Client: The target is lysozyme from Williamsia, possibly a single domain of it: MQITKRVTALTVAAMAAVLVGSAQTAAIAGADEQIGEYNVGGRILEAFKATGGVEKWGEPTMDEAFADKGGRFQRFGKDTSFYWKANVSNGIAHPISDPIRAKWGSLGFERGALKFPTSNEIDAAGKGRKQLFQGGNLYTSEKSGQHPVWGGILGKYAAAGGPGKFGMPTSDEYRIGRNYAQNFEGGRLVWP

The starting minibinder is: SEEDLYEKLKEPEYARALDRADDEFLKLSKEAREAYKSQDGVTEEEADEYKDELNDAADELFDEFEEGVMEGKSGEELAERFIEGFEEFISQ

Computed backbone of the complex, before any changes:
Amino acid sequence: MQITKRVTALTVAAMAAVLVGSAQTAAIAGADEQIGEYNVGGRILEAFKATGGVEKWGEPTMDEAFADKGGRFQRFGKDTSFYWKANVSNGIAHPISDPIRAKWGSLGFERGALKFPTSNEIDAAGKGRKQLFQGGNLYTSEKSGQHPVWGGILGKYAAAGGPGKFGMPTSDEYRIGRNYAQNFEGGRLVWP
Amino acid sequence: SEEDLYEKLKEPEYARALDRADDEFLKLSKEAREAYKSQDGVTEEEADEYKDELNDAADELFDEFEEGVMEGKSGEELAERFIEGFEEFISQ
Repeated sequence: MQITKRVTALTVAAMAAVLVGSAQTAAIAGADEQIGEYNVGGRILEAFKATGGVEKWGEPTMDEAFADKGGRFQRFGKDTSFYWKANVSNGIAHPISDPIRAKWGSLGFERGALKFPTSNEIDAAGKGRKQLFQGGNLYTSEKSGQHPVWGGILGKYAAAGGPGKFGMPTSDEYRIGRNYAQNFEGGRLVWP
Repeated sequence: SEEDLYEKLKEPEYARALDRADDEFLKLSKEAREAYKSQDGVTEEEADEYKDELNDAADELFDEFEEGVMEGKSGEELAERFIEGFEEFISQ
């Protein structure tokens, strides 16, 4: 079934691509905007405006720069950076702010295990904040600090009801014998 | 090196080529996902899995693009190779 659906989808998609994509070079002519000393443009500008602009994030502190594998980022005031990559989050750029940004940076920024953000910062069931990434999630609370949760432990954490039912992570993942463990307000999870 | 790559990507020829590849990927990926999802019996989960496969293929093509920049290939060749490679993936 899936092989048959893919062959049919590829045939239809190829026809659509021939009709739409083969003759078109998209104009790159969207106007950058100068904000303070620097320009902001493209999908970063779009996300910047949609999430609150200068009032929320301050002014840019640099021009847009390259990130991993054709990605882009730009630093702004208020300890915030916007990150973008065409094949991440349907091409939507996302802001990352301290303290999440600082922890993410200690893990290697977009080149580390979490890779690019796939969400804005969002509420963690009233117990703190979190942000989603390609490689897992990052959680922050005043009581417990900043901790990534990924892999098999993230699956167990979701099954336990996440932050709402199981509380926030209180440690990073660590080894226990041949297994991995992580501490949460609701207890310790072990994987496998 | 990574610094050498990023300096080359600032050159207008390569910056435009990368922008073209990005724009065409977004357009073709959206069209491919919509065509796939419109088929009878395709679930939302299957459509999401297909989206992930398209994104993974793009990662490989972006790696090839960056290698080509370091090898001195023209921006036009790199953009065309990217687009052709992605269209080929979709057609398989």

Consultant: All structures and outcomes here are predicted rather than measured, so real binding may differ.

Client: Is predicted binding weaker or stronger with A58G, F62L and F89D?

Consultant: Far weaker. In the starting binder, Ala58 and Phe62 on helix 3 rest against target Asn87, while Phe89 on helix 4 grazes target Leu10. The variant has no reliable placement. Glycine may loosen the helix and aspartate may disturb hydrophobic packing, but their effects cannot be separated.

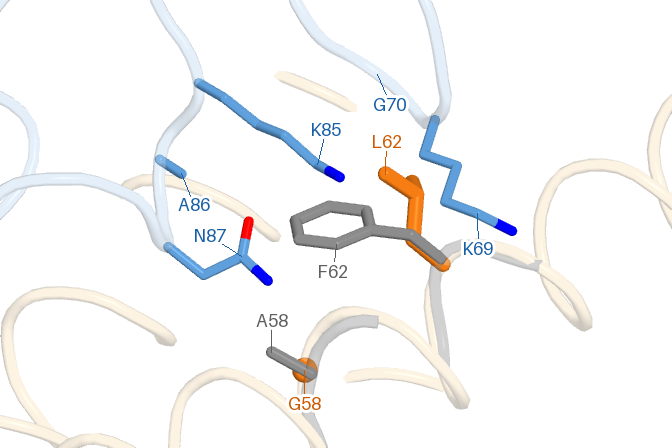
F62L and A58G are overlaid on the starting pose near target Lys69 and Asn87, with old side chains gray, new ones orange and target residues blue. Throughout, dashed lines are the polar contacts of just the one model drawn; the text goes by what most predictions agree on, which may be fewer bonds.

Client: Rate E31Q, V69A and I90L: helps, hurts, or neutral?

Consultant: Hurts badly, by prediction. Binder Glu31 skims target Ala16 and Ala17, binder Ile90 lies against target Leu10, and binder Val69 has no lasting contact. With no dependable bound structure afterward, the cause is unclear.

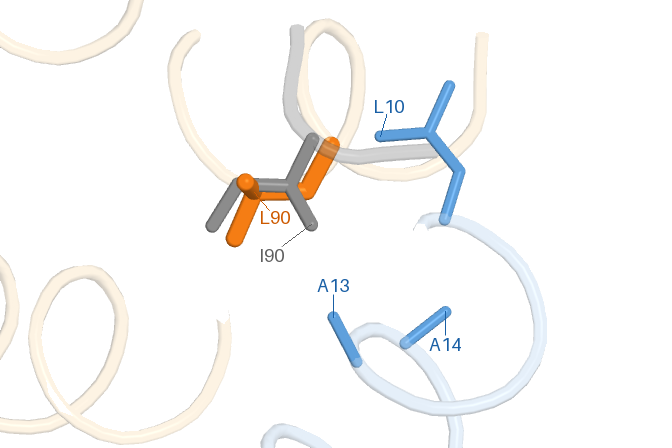
I90L is overlaid on the starting pose beside target Leu10, Ala13 and Ala14.

Client: Good or bad for binding: L26W?

Consultant: Predicted to be very bad. Leu26, on binder helix 2, sits against target Ala86, and with tryptophan no convincing complex forms. The double ring is probably too bulky here.

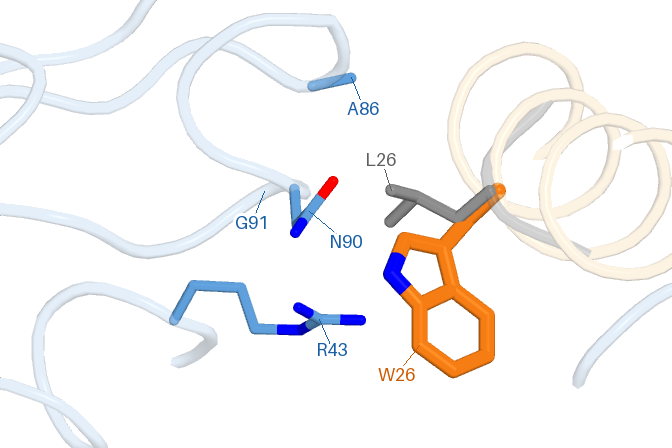
L26W is overlaid on the starting pose near target Arg43, Ala86 and Asn90.

Client: Does D40T leave binding unchanged?

Consultant: No, predicted binding goes up sharply. Asp40, in a binder loop, only brushes target Lys5, and threonine makes no persistent contact. Binder Ala35, Tyr36 and Gln39 also lose their packing against target Ala13, Arg6 and Ala9, respectively, so the contacts do not explain the gain. This variant becomes the baseline.

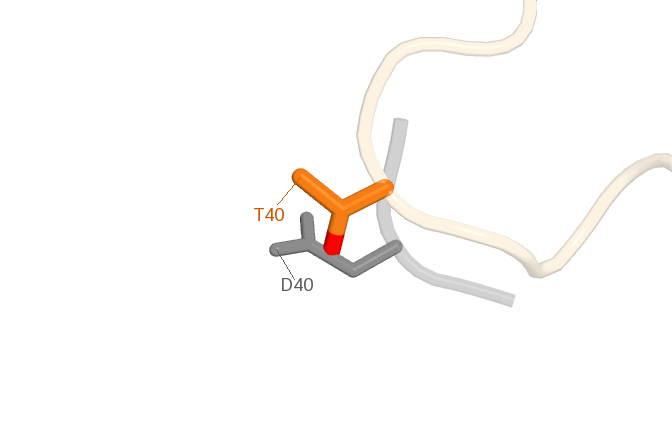
D40T is shown with no target residue near enough to draw.

Client: What is the expected affinity change with Y6K, E31A and Q39E?

Consultant: A large decrease. Tyr6, on binder helix 1, leans on target Phe66 and hydrogen-bonds to the target's Arg111 and Ala67 backbone. Lysine gives this up and brings a positive charge near that arginine, a plausible penalty that this step does not isolate. The binder also shifts. Its position 31 trades target Ala13 for Met15 while keeping Ala16, and its position 39 loses a hydrogen bond to the target's Lys5 backbone.

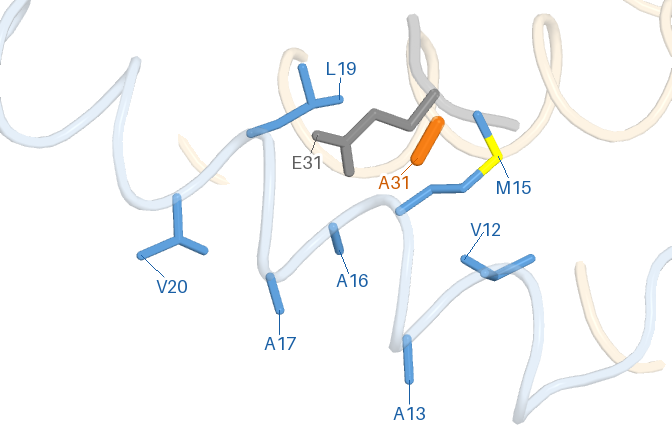
E31A is shown among target Ala13, Met15 and Ala16.

Client: Weaker or stronger: the binder with E31W and Q92D?

Consultant: Much weaker, as modelled. Binder Trp31 meets target Thr11 and Met15 in place of Ala13 and Ala16, while the binder's terminal residue 92 stays at the fringe near target Arg6. The binder moves, losing the bond from its Tyr6 to the target's Ala67 backbone and its packing on target Val12 and Thr8. Accommodating the large ring may cost more than it returns.

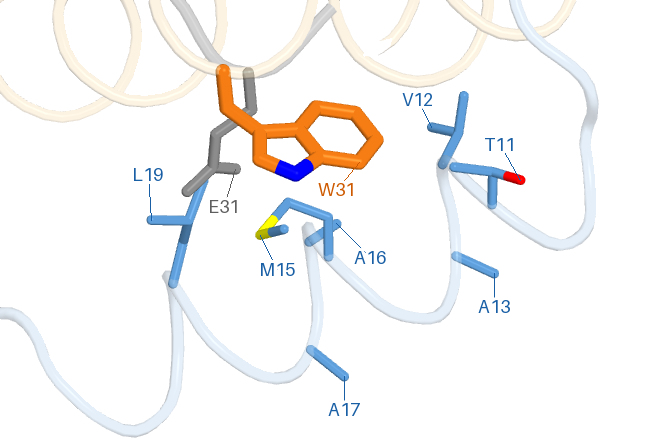
E31W is shown beside target Thr11, Met15 and Ala16.

Client: Does F62I help, hurt, or do neither?

Consultant: It is predicted to hurt greatly. Binder Phe62 presses on target Asn87, and the isoleucine variant cannot be placed with confidence. In this baseline, a shorter, branched side chain may be a poor substitute for the flat ring.

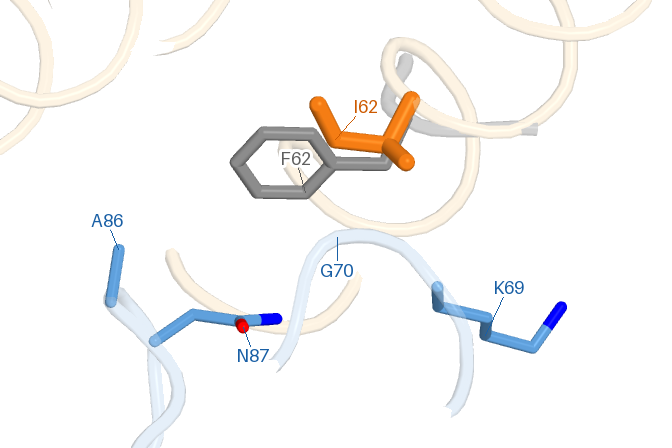
F62I is overlaid on the baseline pose near target Lys69 and Asn87.

Client: Are F25V and Y36V good or bad for binding?

Consultant: Very bad, in the prediction. Binder Val25 still touches target Ala86 and Asn87, while binder position 36 moves from target Lys5 to Val7. The binder slides, gaining contacts with target Leu19, Asn90 and Leu10, but its Asp22 leaves target Ala86 and its Tyr6 loses the bond to target Ala67. The larger aromatic side chains may help hold it in place.

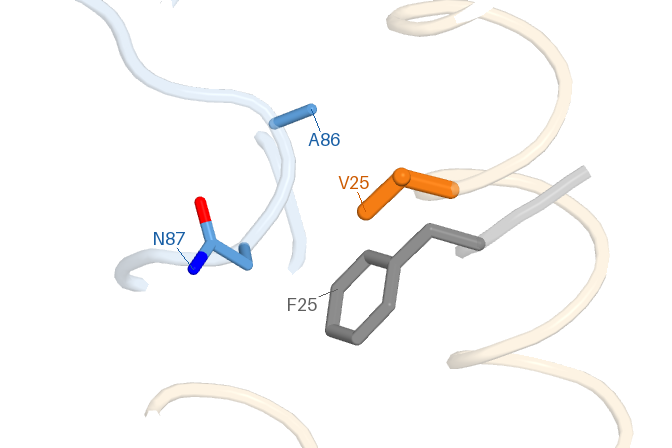
F25V is shown next to target Ala86 and Asn87.

Client: Do F25I, V42R and D59N leave binding unchanged?

Consultant: No, computed binding drops steeply. Binder Asp59 forms a salt bridge with target Lys85 and a hydrogen bond with target Asn87, which binder Phe25 also touches. Binder Val42 has no stable partner. Neutral asparagine cannot keep the salt bridge, but with three replacements and no trustworthy pose, that is only one possible cause.

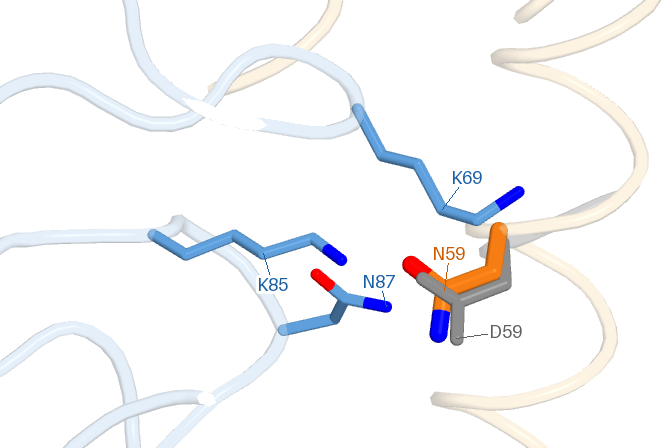
D59N is overlaid on the baseline pose among target Lys69, Lys85 and Asn87.

Client: What affinity change is expected from E2L, K27N and E31A?

Consultant: A large decrease. Binder Glu2 pairs with the positive charge of target Arg111, which leucine cannot do. On binder helix 2, Lys27 just reaches target Thr25, and Glu31 lies against target Ala13 and Ala16. The variant finds no settled position, perhaps because the salt bridge is gone.

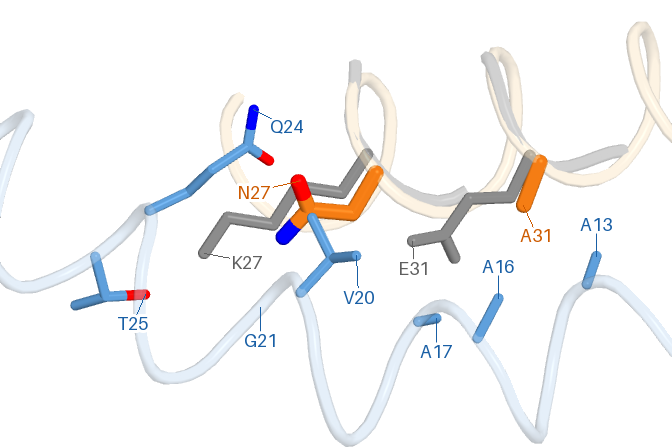
E31A and K27N are overlaid on the baseline pose near target Ala13, Ala16 and Thr25.

Client: Weaker or stronger with L26H, K27M and V42A?

Consultant: Predicted to be far weaker. Of these binder residues, only Leu26 has a firm contact, with target Ala86, and the variant yields no credible complex. Histidine, like tryptophan, may fit there less well than leucine, though the other replacements could contribute.

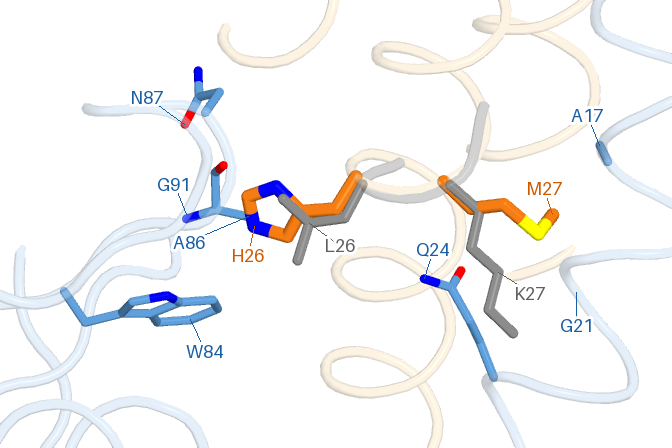
L26H and K27M are overlaid on the baseline pose near target Gln24, Trp84 and Ala86.

Client: How does D23Y rate: helpful, harmful, or neutral?

Consultant: Very harmful, by prediction. Asp23, on binder helix 2, has no consistent target contact, and the tyrosine variant has no reliable pose, so contacts offer no explanation. Added bulk or lost charge might matter.

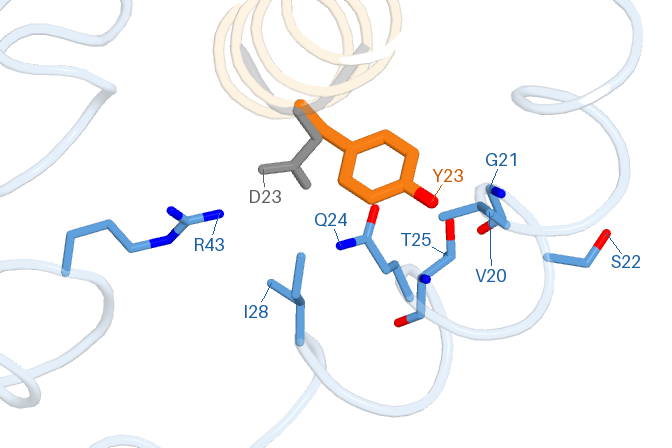
D23Y is overlaid on the baseline pose near target Gln24, Thr25 and Arg43.

Client: Good or bad for binding: K27E with I90M?

Consultant: Good, in the prediction. Binder position 27 swaps a faint contact with target Thr25 for one with Leu19, and binder position 90 moves from target Leu10 to Val12. The binder shifts, losing some packing and the salt bridge from its Glu53 to target Arg6. Flexible methionine may suit this hydrophobic stretch, but neither replacement can be credited alone. Both enter the baseline.

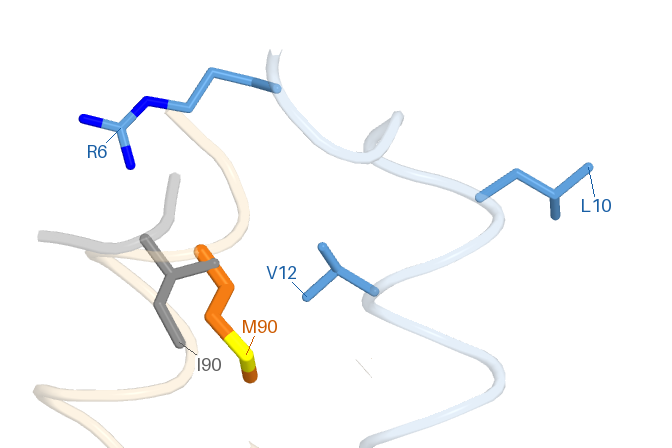
I90M is shown with target Arg6, Leu10 and Val12.

Client: On this baseline, does F62I leave binding unchanged?

Consultant: No, predicted binding falls a long way. Binder Phe62 now rests on target Lys69, and isoleucine again leaves the binder without a clear placement. The ring may provide packing that this sequence still needs.

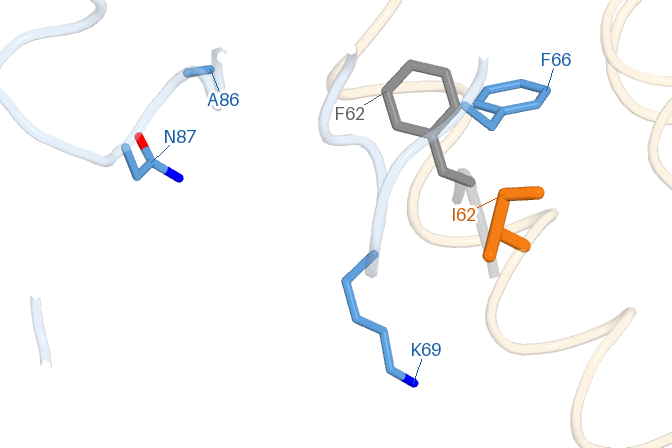
F62I is shown near target Phe66, Lys69 and Asn87.

Client: What is the expected affinity change with A15K, F62I and M90I?

Consultant: An increase. Binder Ile62 keeps the contact with target Lys69. Binder position 90 trades packing on target Val12 for a backbone-to-backbone hydrogen bond with target Val7. Binder position 15, previously without a partner, now puts a positive charge near target Arg72, and binder Leu26 leaves target Ala86. Those last two changes look unfavorable, so the contacts explain the gain poorly. The effect of Ile62 apparently depends on the surrounding sequence. All three replacements are kept.

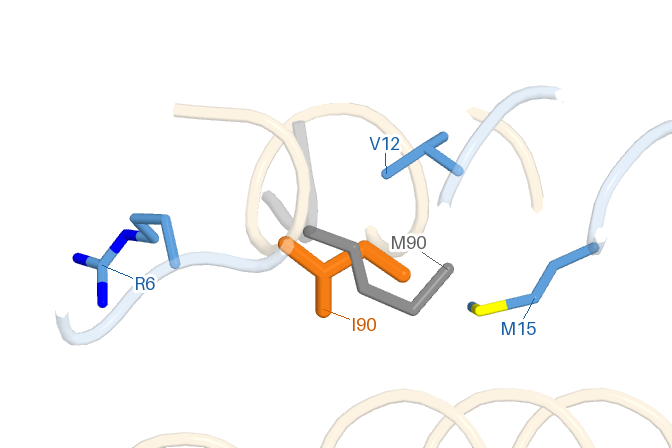
M90I is shown with target Arg6, Val12 and Met15.

Client: Which design ranks best overall?

Consultant: That one, which is predicted to bind far better than the start. It carries A15K, K27E, D40T and F62I, with position 90 back to isoleucine: SEEDLYEKLKEPEYKRALDRADDEFLELSKEAREAYKSQTGVTEEEADEYKDELNDAADELIDEFEEGVMEGKSGEELAERFIEGFEEFISQ

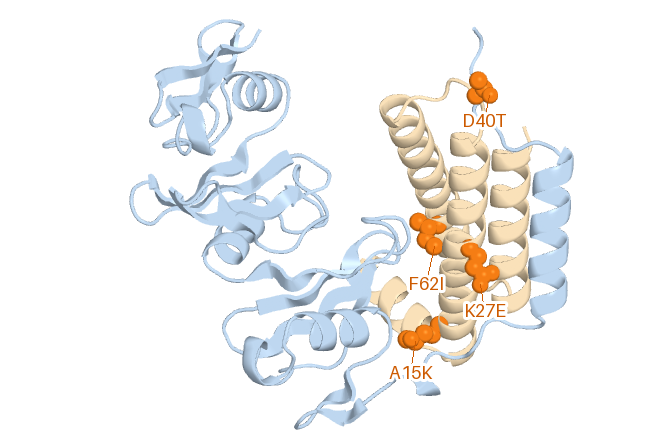
The final complex shows the target in pale blue and the binder in pale orange, with side chains that differ from the start as orange spheres.

Client: What does this target want from a binder?

Consultant: The predictions favor acidic side chains facing its basic ones: binder Glu2 with target Arg111, binder Asp19 and Asp22 with target Arg72, and binder Glu53, Asp59 and Asp63 with target Lys5, Lys85 and Lys69, respectively. They also favor aromatic or aliphatic packing, with binder Tyr6, Leu9 and Leu18 around target Phe66, binder Phe25 and Ala58 on target Asn87, and binder Leu28 on target Met15 and Leu19. These roles come mainly from the modelled contacts, rather than from single replacements.

Within the binder, the predictions prefer threonine to aspartate at 40, and argue against tryptophan at 26 and tyrosine at 23. Grouped replacements suggest caution about removing the rings at 6, 25 and 36 or the charges at 2 and 59. At 62, isoleucine is disfavored as a lone replacement and comes out ahead only alongside Lys15, Glu27 and Ile90.